A nanobody against the DivIVA helices

The most distinctive residue of this site is a phenylalanine on a helix of the target, a greasy aromatic ring surrounded by lysines and glutamates. The target is the cell division protein DivIVA from Bacillales, or possibly one domain of it, and the binder is a nanobody. Everything said here about structure or binding comes from a prediction model; no assay has measured any of it.

Target sequence: MEKKYFTVEEANNLLPELKRELAALKRLKIQFSEHYDQIEQHKKTLLYRHKTKVDEDIIFKKEARMEFMEMEAQTFILNLKALGVEIKNVDAGLIDFPARINDQEVLLCWKEGEEEVSFYHSHKGGFSTREPIQKLMKESDEG

Starting binder sequence: QVQLQESGGGLVQPGGSLRLSCAASGTTYRPYGMGWYRQAPGKERELVASIFGVFTIKYAESVEGRFTISRDNVKNTLYLQMNSLKPEDTAMYYCRDRSTDSWGQGTQVTVSS

Predicted starting complex, target first:
């Protein structure tokens, strides 16, 4: 599949879906972490007593559940990638959109909580080096 | 208890590359939270990179863009790909399992011309 390039309007049109999907991925991460902590606590009790067949069955089922949760998360991540966006940081809600503006390849940058896509950065940069989109359009108008 | 064995260290010239491996054994479960740490002579041990499932990868600022952490779930092996090595990266590198707070014995990385 060819790489998708977004206009600012196209990126903004995806935000409602991206907000829902990021929230779902964050909830799945929390569930995974809680399940992991439960398994680790169970295994720690086995330091003080002999492991039984019941313990083995419980741990096996919980590990299988963790594998399923990781597969769900990977599927979710792949679905987001299929929209053509780049997930930079799930916890911070950082999304990049490949874009070509005035023949420049840049990344439109959005952080969860922001009303709209208003920033960009180069492929070598990131959130900390992002600049207002207007600067890119102004630079092009002047040149 | 998990047993961790690091390998892949050595002597390399500045700008070179190394790949460290950390094999995890001694348990029936997969260690999902793992990391690489390093300690230079006379300095405190510091985090280099960590991974938790498919969700979180974190790097120290000094290595971001040059180092890549990854995991092979089939082999229960954690990797650290180190590119563009600098003399400042010279240290003993340790693998850590988050859940058991277990450490490997370390592997020496020396970057020198």
């Amino acid at each position: 599949m060819e790489k998708k390039y977004f206009t600012v309007e196209e990126a903004n049109n995806l935000l409602p879906e991206l907000k829902r999907e990021l929230a779902a991925l964050k909830r799945l991460k929390i569930q995974f972490s809680e399940h992991y902590d439960q398994i680790e606590q169970h295994k720690k009790t086995l330091l003080y007593r002999h492991k039984t067949k019941v313990d083995e069955d419980i741990i096996f089922k919980k590990e299988a559940r963790m594998e399923f949760m990781e597969m769900e998360a990977q599927t979710f991540i792949l679905n987001l990638k299929a929209l053509g966006v780049e997930i930079k940081n799930v916890d911070a809600g950082l999304i990049d959109f490949p874009a070509r503006i005035n023949d420049q390849e840049v990344l439109l940058c959005w952080k969860e909580g922001e009303e709209e896509v208003s920033f960009y950065h180069s492929h070598k940069g990131g959130f900390s080096t992002r600049e207002p989109i207007q600067k890119l359009m102004k630079e092009s108008d002047e040149g | 208890q998990v047993q961790l064995q690091e390998s892949g260290g050595g002597l390399v010239q500045p700008g070179g590359s190394l790949r460290l491996s950390c094999a995890a054994s001694g348990t029936t479960y997969r260690p999902y939270g793992m990391g690489w740490y390093r300690q230079a002579p006379g300095k405190e041990r510091e985090l280099v990179a960590s991974i938790f499932g498919v969700f979180t990868i974190k790097y120290a600022e000094s290595v971001e863009g040059r180092f890549t952490i990854s995991r092979d779930n089939v082999k229960n092996t954690l990797y650290l790909q180190m590119n563009s090595l600098k003399p400042e990266d010279t240290a003993m590198y340790y693998c850590r399992d988050r859940s058991t707070d277990s450490w490997g014995q370390g592997t020496q990385v020396t970057v020198s011309s």

Residues are numbered sequentially along each chain. The phenylalanine is target F32. In the starting model, three binder residues pack against it: Y32 in CDR1, and F52 and F55 in CDR2. Around that greasy center lie charged contacts. Binder R30 forms a salt bridge with target E67, and framework R71 forms one with target E70. In CDR3, S99 hydrogen-bonds to target Y36. This starting design is the first reference, and each step edits the current reference.

The first step makes two edits in the binder, Y to R at position 32 in CDR1 and T to S at position 56 in CDR2. The predicted effect of the pair on binding is neutral, and the reference stays. Y32 packs on target F32, Y36, M66 and E70. R32 still packs on the first three and adds salt bridges with E63 and E70, plus a hydrogen bond to the backbone of E63. At position 56, T's hydrogen bond to target K29 gives way to faint contact with K29 and D91. The new charge pairing probably offsets what the two edits lose.

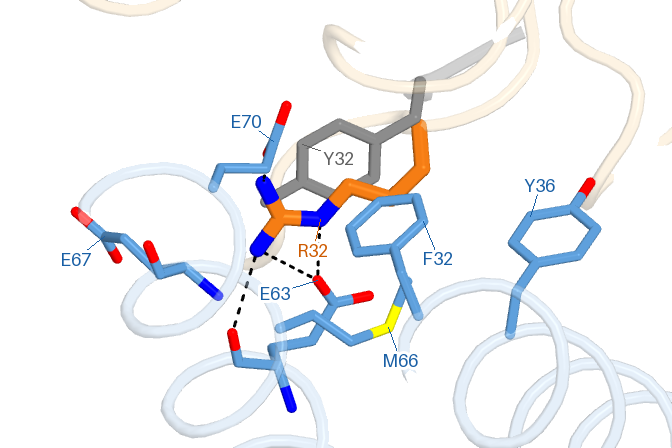
Y to R at binder position 32, old side chain gray and new one orange, near target residues F32, Y36, E63, M66, E67 and E70 in blue. Dashes in these pictures mark polar contacts in a single prediction; the discussion ignores those that don't recur across predictions.

The next step edits Y to N at position 29 in CDR1 and F to N at position 52 in CDR2. On a quick pass, the pair seems to hurt predicted binding, so the reference is kept. Y29 had packed on target K43, and F52 on target F32, S33 and Y36. The model places neither asparagine with confidence. A small polar side chain is likely a poor replacement for an aromatic ring beside F32, though the two edits can't be separated here.

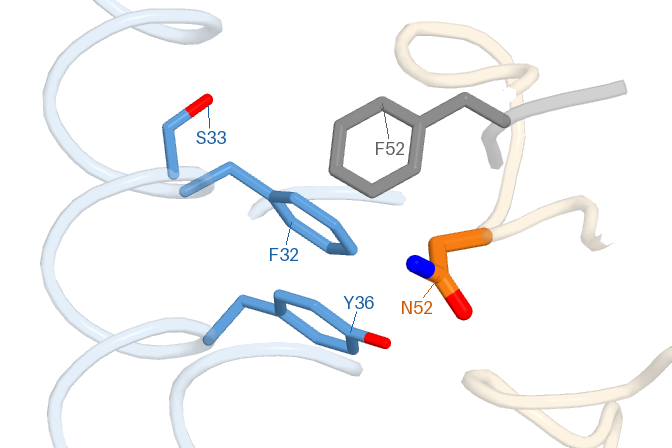
F to N at binder position 52, near target residues F32, S33 and Y36.

Now a single edit, R to H at position 30 in CDR1. For this one, the model expects binding to fall, and the reference is unchanged. R30 makes the salt bridge with target E67, while the histidine has no dependable position. Histidine is mostly uncharged at neutral pH, so it is probably a weaker partner for a glutamate.

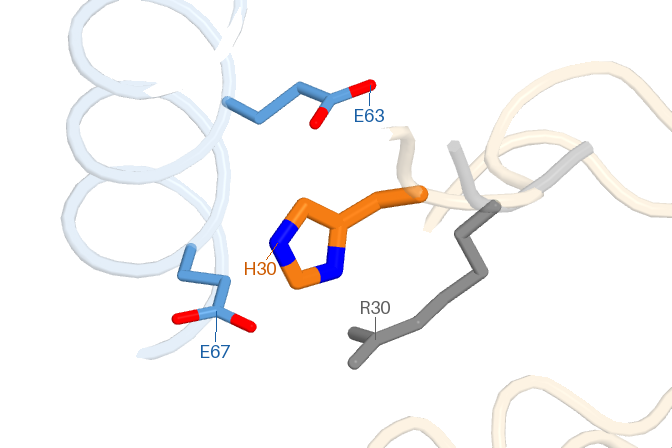
R to H at binder position 30, near target residues E63 and E67.

The following step combines T to S at position 56 in CDR2 with S to G at position 99 in CDR3. Together they make the binder bind the target better, by prediction, and the edited design becomes the reference. S56 gives up the hydrogen bond to target K29 and keeps only a light touch on D91. S99 had hydrogen-bonded to target Y36 and packed on Y36 and E40; G99 hydrogen-bonds to Y36 through its backbone. Glycine's lack of a side chain may ease a close approach here, but the gain belongs to the pair.

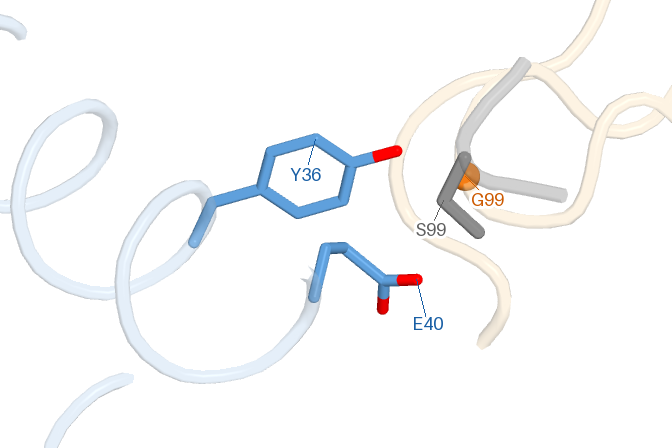
S to G at binder position 99, near target residues Y36 and E40.

From this new reference, the next step edits F to Y at position 52 and G to R at position 99. The predicted effect on binding is strongly detrimental, and the reference holds. F52 had packed on target F32, S33 and Y36, and G99 had supplied its backbone hydrogen bond to Y36. Neither replacement is modelled reliably. The tyrosine adds a polar hydroxyl and the arginine brings bulk and charge; either could be the problem.

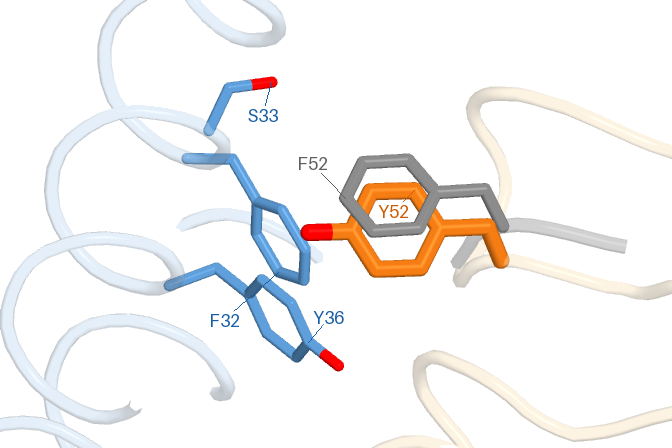
F to Y at binder position 52, near target residues F32, S33 and Y36.

Position 52 is then edited alone, F to H. A quick pass says this seems to hurt predicted binding badly, and the reference remains. The packing on target F32, S33 and Y36 is replaced by a histidine the model cannot settle. With no second edit to share the blame, the loss traces to this position. Histidine's ring is smaller and more polar than phenylalanine's, which likely suits F32 less well.

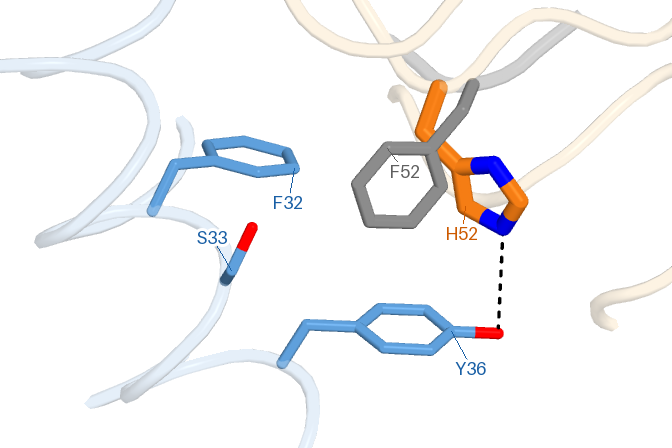
F to H at binder position 52, near target residues F32, S33 and Y36.

Attention moves to CDR3, with R to E at position 98 and G to S at position 99. For this pair, the model expects binding to fall sharply, so the reference carries on. R98 had only grazed target Y36, while G99 held its backbone hydrogen bond to the same residue. Neither new side chain gets a trustworthy placement. The old contacts at 98 are too slight to account for so large a drop, and the pair does not show which edit matters more.

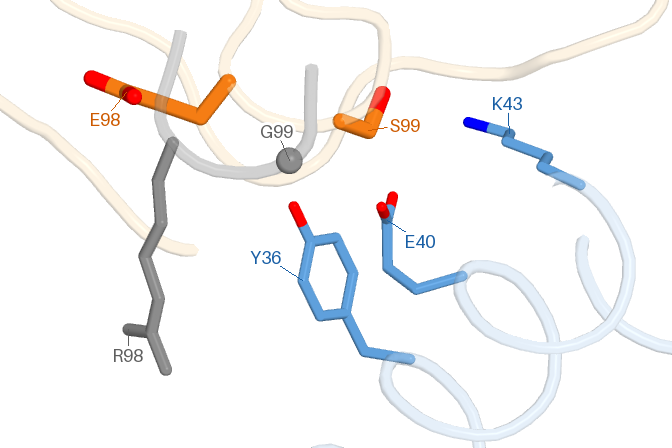
R to E at binder position 98 and G to S at position 99, near target residues Y36, E40 and K43.

Two CDR2 edits come next, G to N at position 53 and F to Y at position 55. They make the binder bind the target far worse, by prediction, and the reference stands. G53 had brushed target E70. F55 had packed on L28, K29, F32 and A73, a largely greasy patch. Both new residues are left without a confident position. Added polarity near that patch is a plausible cause, but it could come from either edit.

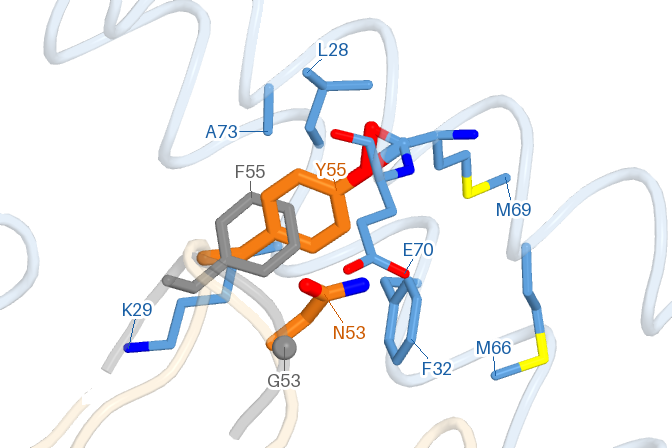
G to N at binder position 53 and F to Y at position 55, near target residues L28, K29, F32, M66, M69, E70 and A73.

Position 53 returns with a different residue, G to A, alongside G to S at position 99. The predicted effect on binding is neutral, and the reference does not change. A53 packs on target F32 and E70, where glycine had barely reached E70. S99 loses the backbone hydrogen bond to Y36 and only skims Y36 and E40, and F52 no longer packs on S33. The alanine's small nonpolar contact may balance those losses.

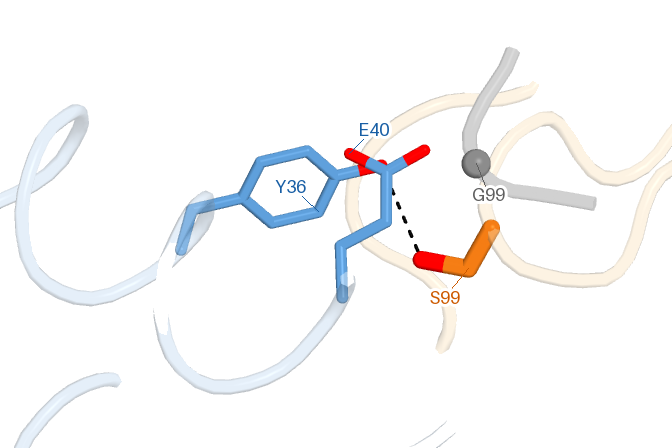
G to S at binder position 99, near target residues Y36 and E40.

CDR1 is edited twice in the next step, T to M at position 28 and R to Y at position 30. On a quick pass, the pair seems to hurt predicted binding severely, leaving the reference in place. T28 had hydrogen-bonded to target K43, and R30 had both packed on E67 and paired with its charge. Neither new side chain is confidently modelled. Tyrosine cannot replace arginine's positive charge, which probably contributes, though the methionine may share the blame.

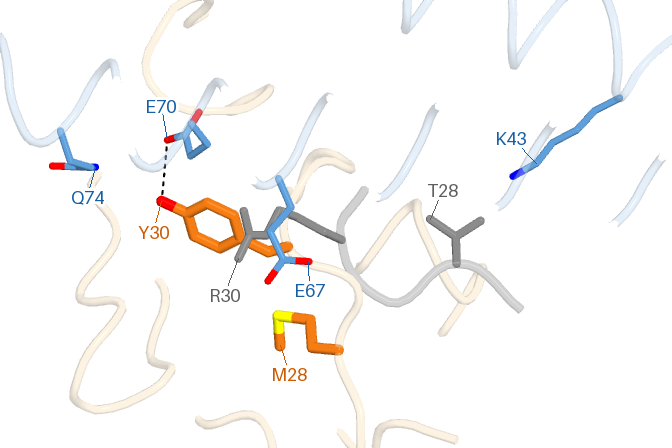
T to M at binder position 28 and R to Y at position 30, near target residues K43, E67, E70 and Q74.

Another aromatic swap follows, F to W at position 52, together with G to V at position 99. For this pair, the model expects binding to fall by a large margin, and the reference is retained. The packing of F52 on target F32, S33 and Y36 and the backbone hydrogen bond from G99 to Y36 are both replaced by residues of uncertain position. Tryptophan is larger than phenylalanine and valine larger than glycine, so crowding is a reasonable guess at either site.

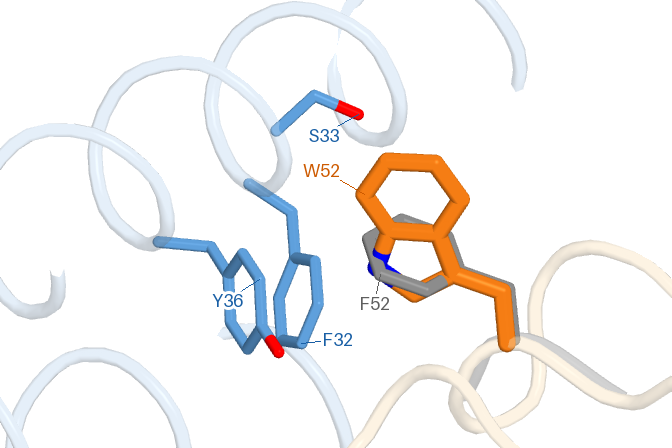
F to W at binder position 52, near target residues F32, S33 and Y36.

The next two edits are again in CDR2, G to S at position 53 and I to R at position 57. They make the binder bind the target far worse, by prediction, and the reference stays put. G53 had only a faint contact with target E70, and I57 an equally faint one with N89. The model is unsure of both replacements. Such slight contacts do not explain so large a loss.

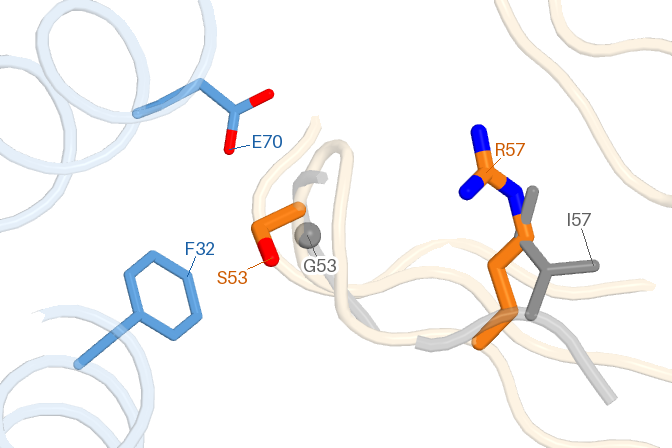
G to S at binder position 53 and I to R at position 57, near target residues F32 and E70.

A lone CDR1 edit comes next, G to H at position 33. Its predicted effect on binding is favorable, and the design carrying it becomes the reference. G33 had no steady contact with the target; H33 lightly touches Y36. Elsewhere, S56 gains a hydrogen bond to D91. The histidine ring probably offers Y36 an aromatic neighbor that glycine could not, though the contact is slight.

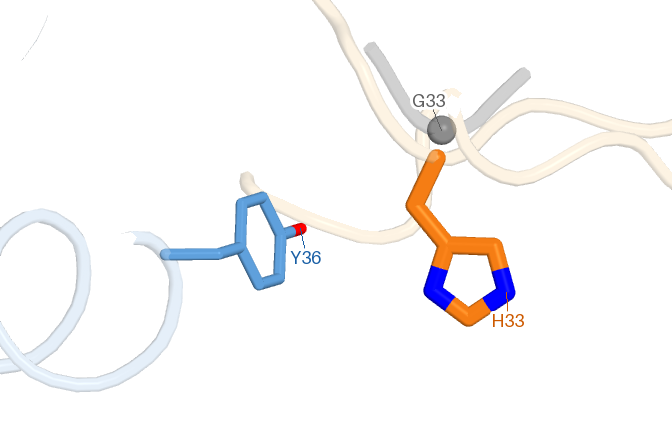
G to H at binder position 33, near target residue Y36.

G to A at position 53 now comes back, this time with T to S at position 100 in CDR3. On a quick pass, the pair seems to help predicted binding, and it is carried forward. A53 packs on target F32, which G53 had hardly met, while position 100 keeps the same faint contact with E40. The added methyl group beside a greasy ring is the likelier contributor, but the edits were not separated.

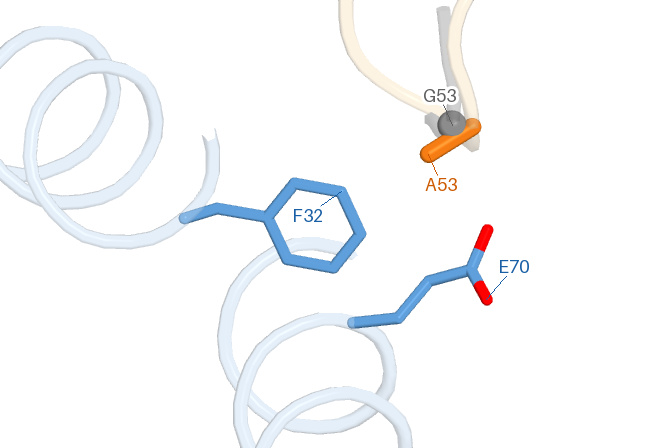
G to A at binder position 53, near target residues F32 and E70.

The next step edits P to L at position 31 in CDR1 and R to E at position 98 in CDR3. For this pair, the model expects binding to rise, and the edited design becomes the reference. Position 31 has no steady target contact before or after, and position 98 only grazes Y36 either way. Elsewhere, framework Q1 begins to pack on L47 while Y29 stops packing on K43. These contacts do not clearly explain the gain.

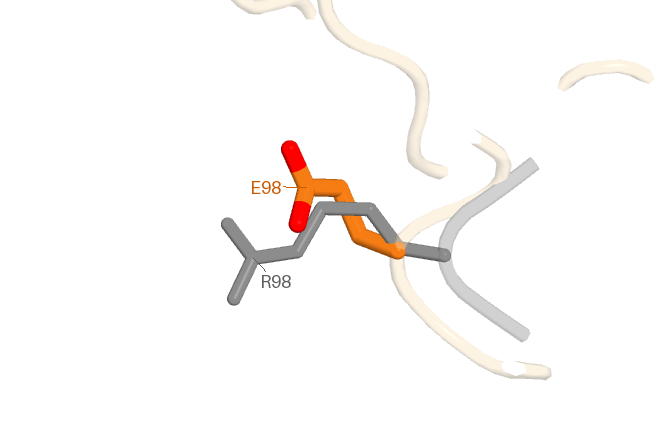
R to E at binder position 98, with no target residue close enough to be drawn.

The run ends there, and this last reference is the best design overall. It is predicted to bind far better than the starting design, with moderate confidence in its interface.

Final binder sequence: QVQLQESGGGLVQPGGSLRLSCAASGTTYRLYHMGWYRQAPGKERELVASIFAVFSIKYAESVEGRFTISRDNVKNTLYLQMNSLKPEDTAMYYCRDEGSDSWGQGTQVTVSS

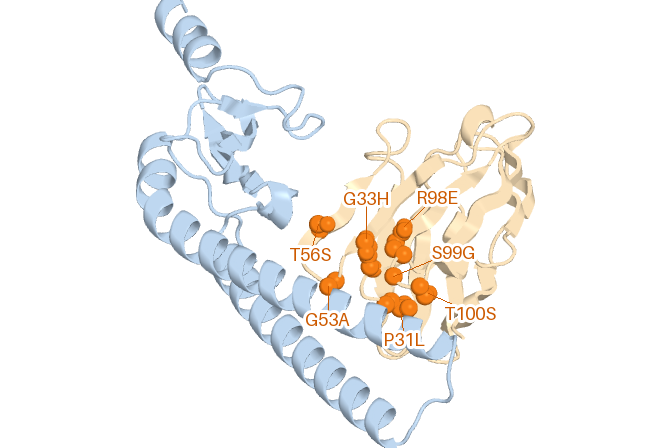
The whole final complex, target pale blue and binder pale orange, with side chains that differ from the start shown as orange spheres.

What this target wants, as far as the predictions go, is a greasy core with charge around it. F32 is the center. For position 52 they favor phenylalanine: histidine alone is strongly disfavored, and asparagine, tyrosine and tryptophan all sit in losing pairs. F55 also looks worth keeping, although its only replacement, tyrosine, came with a second edit. Position 53 seems to prefer something small and nonpolar. Alanine appears in a neutral pair and a favorable one, while asparagine and serine appear only in pairs that lose heavily.

Around the core, the predictions favor arginine at position 30, facing the acid E67. Histidine there is worse by itself, and tyrosine fails alongside another edit. R71 pairs with E70 throughout but was never tested. Position 32 looks more flexible, since arginine in place of tyrosine was neutral in its pair.

Near Y36, histidine at position 33 is favored on its own evidence. Glycine at position 99 is a sensible default, because its backbone makes the contact; arginine and valine there came only in failing pairs, and serine was neutral in one pair and costly in another. Position 98 depends on its company: glutamate lost heavily beside S99 and gained beside L31. The main things to avoid are polar replacements in the greasy core and the loss of positive charge opposite E67.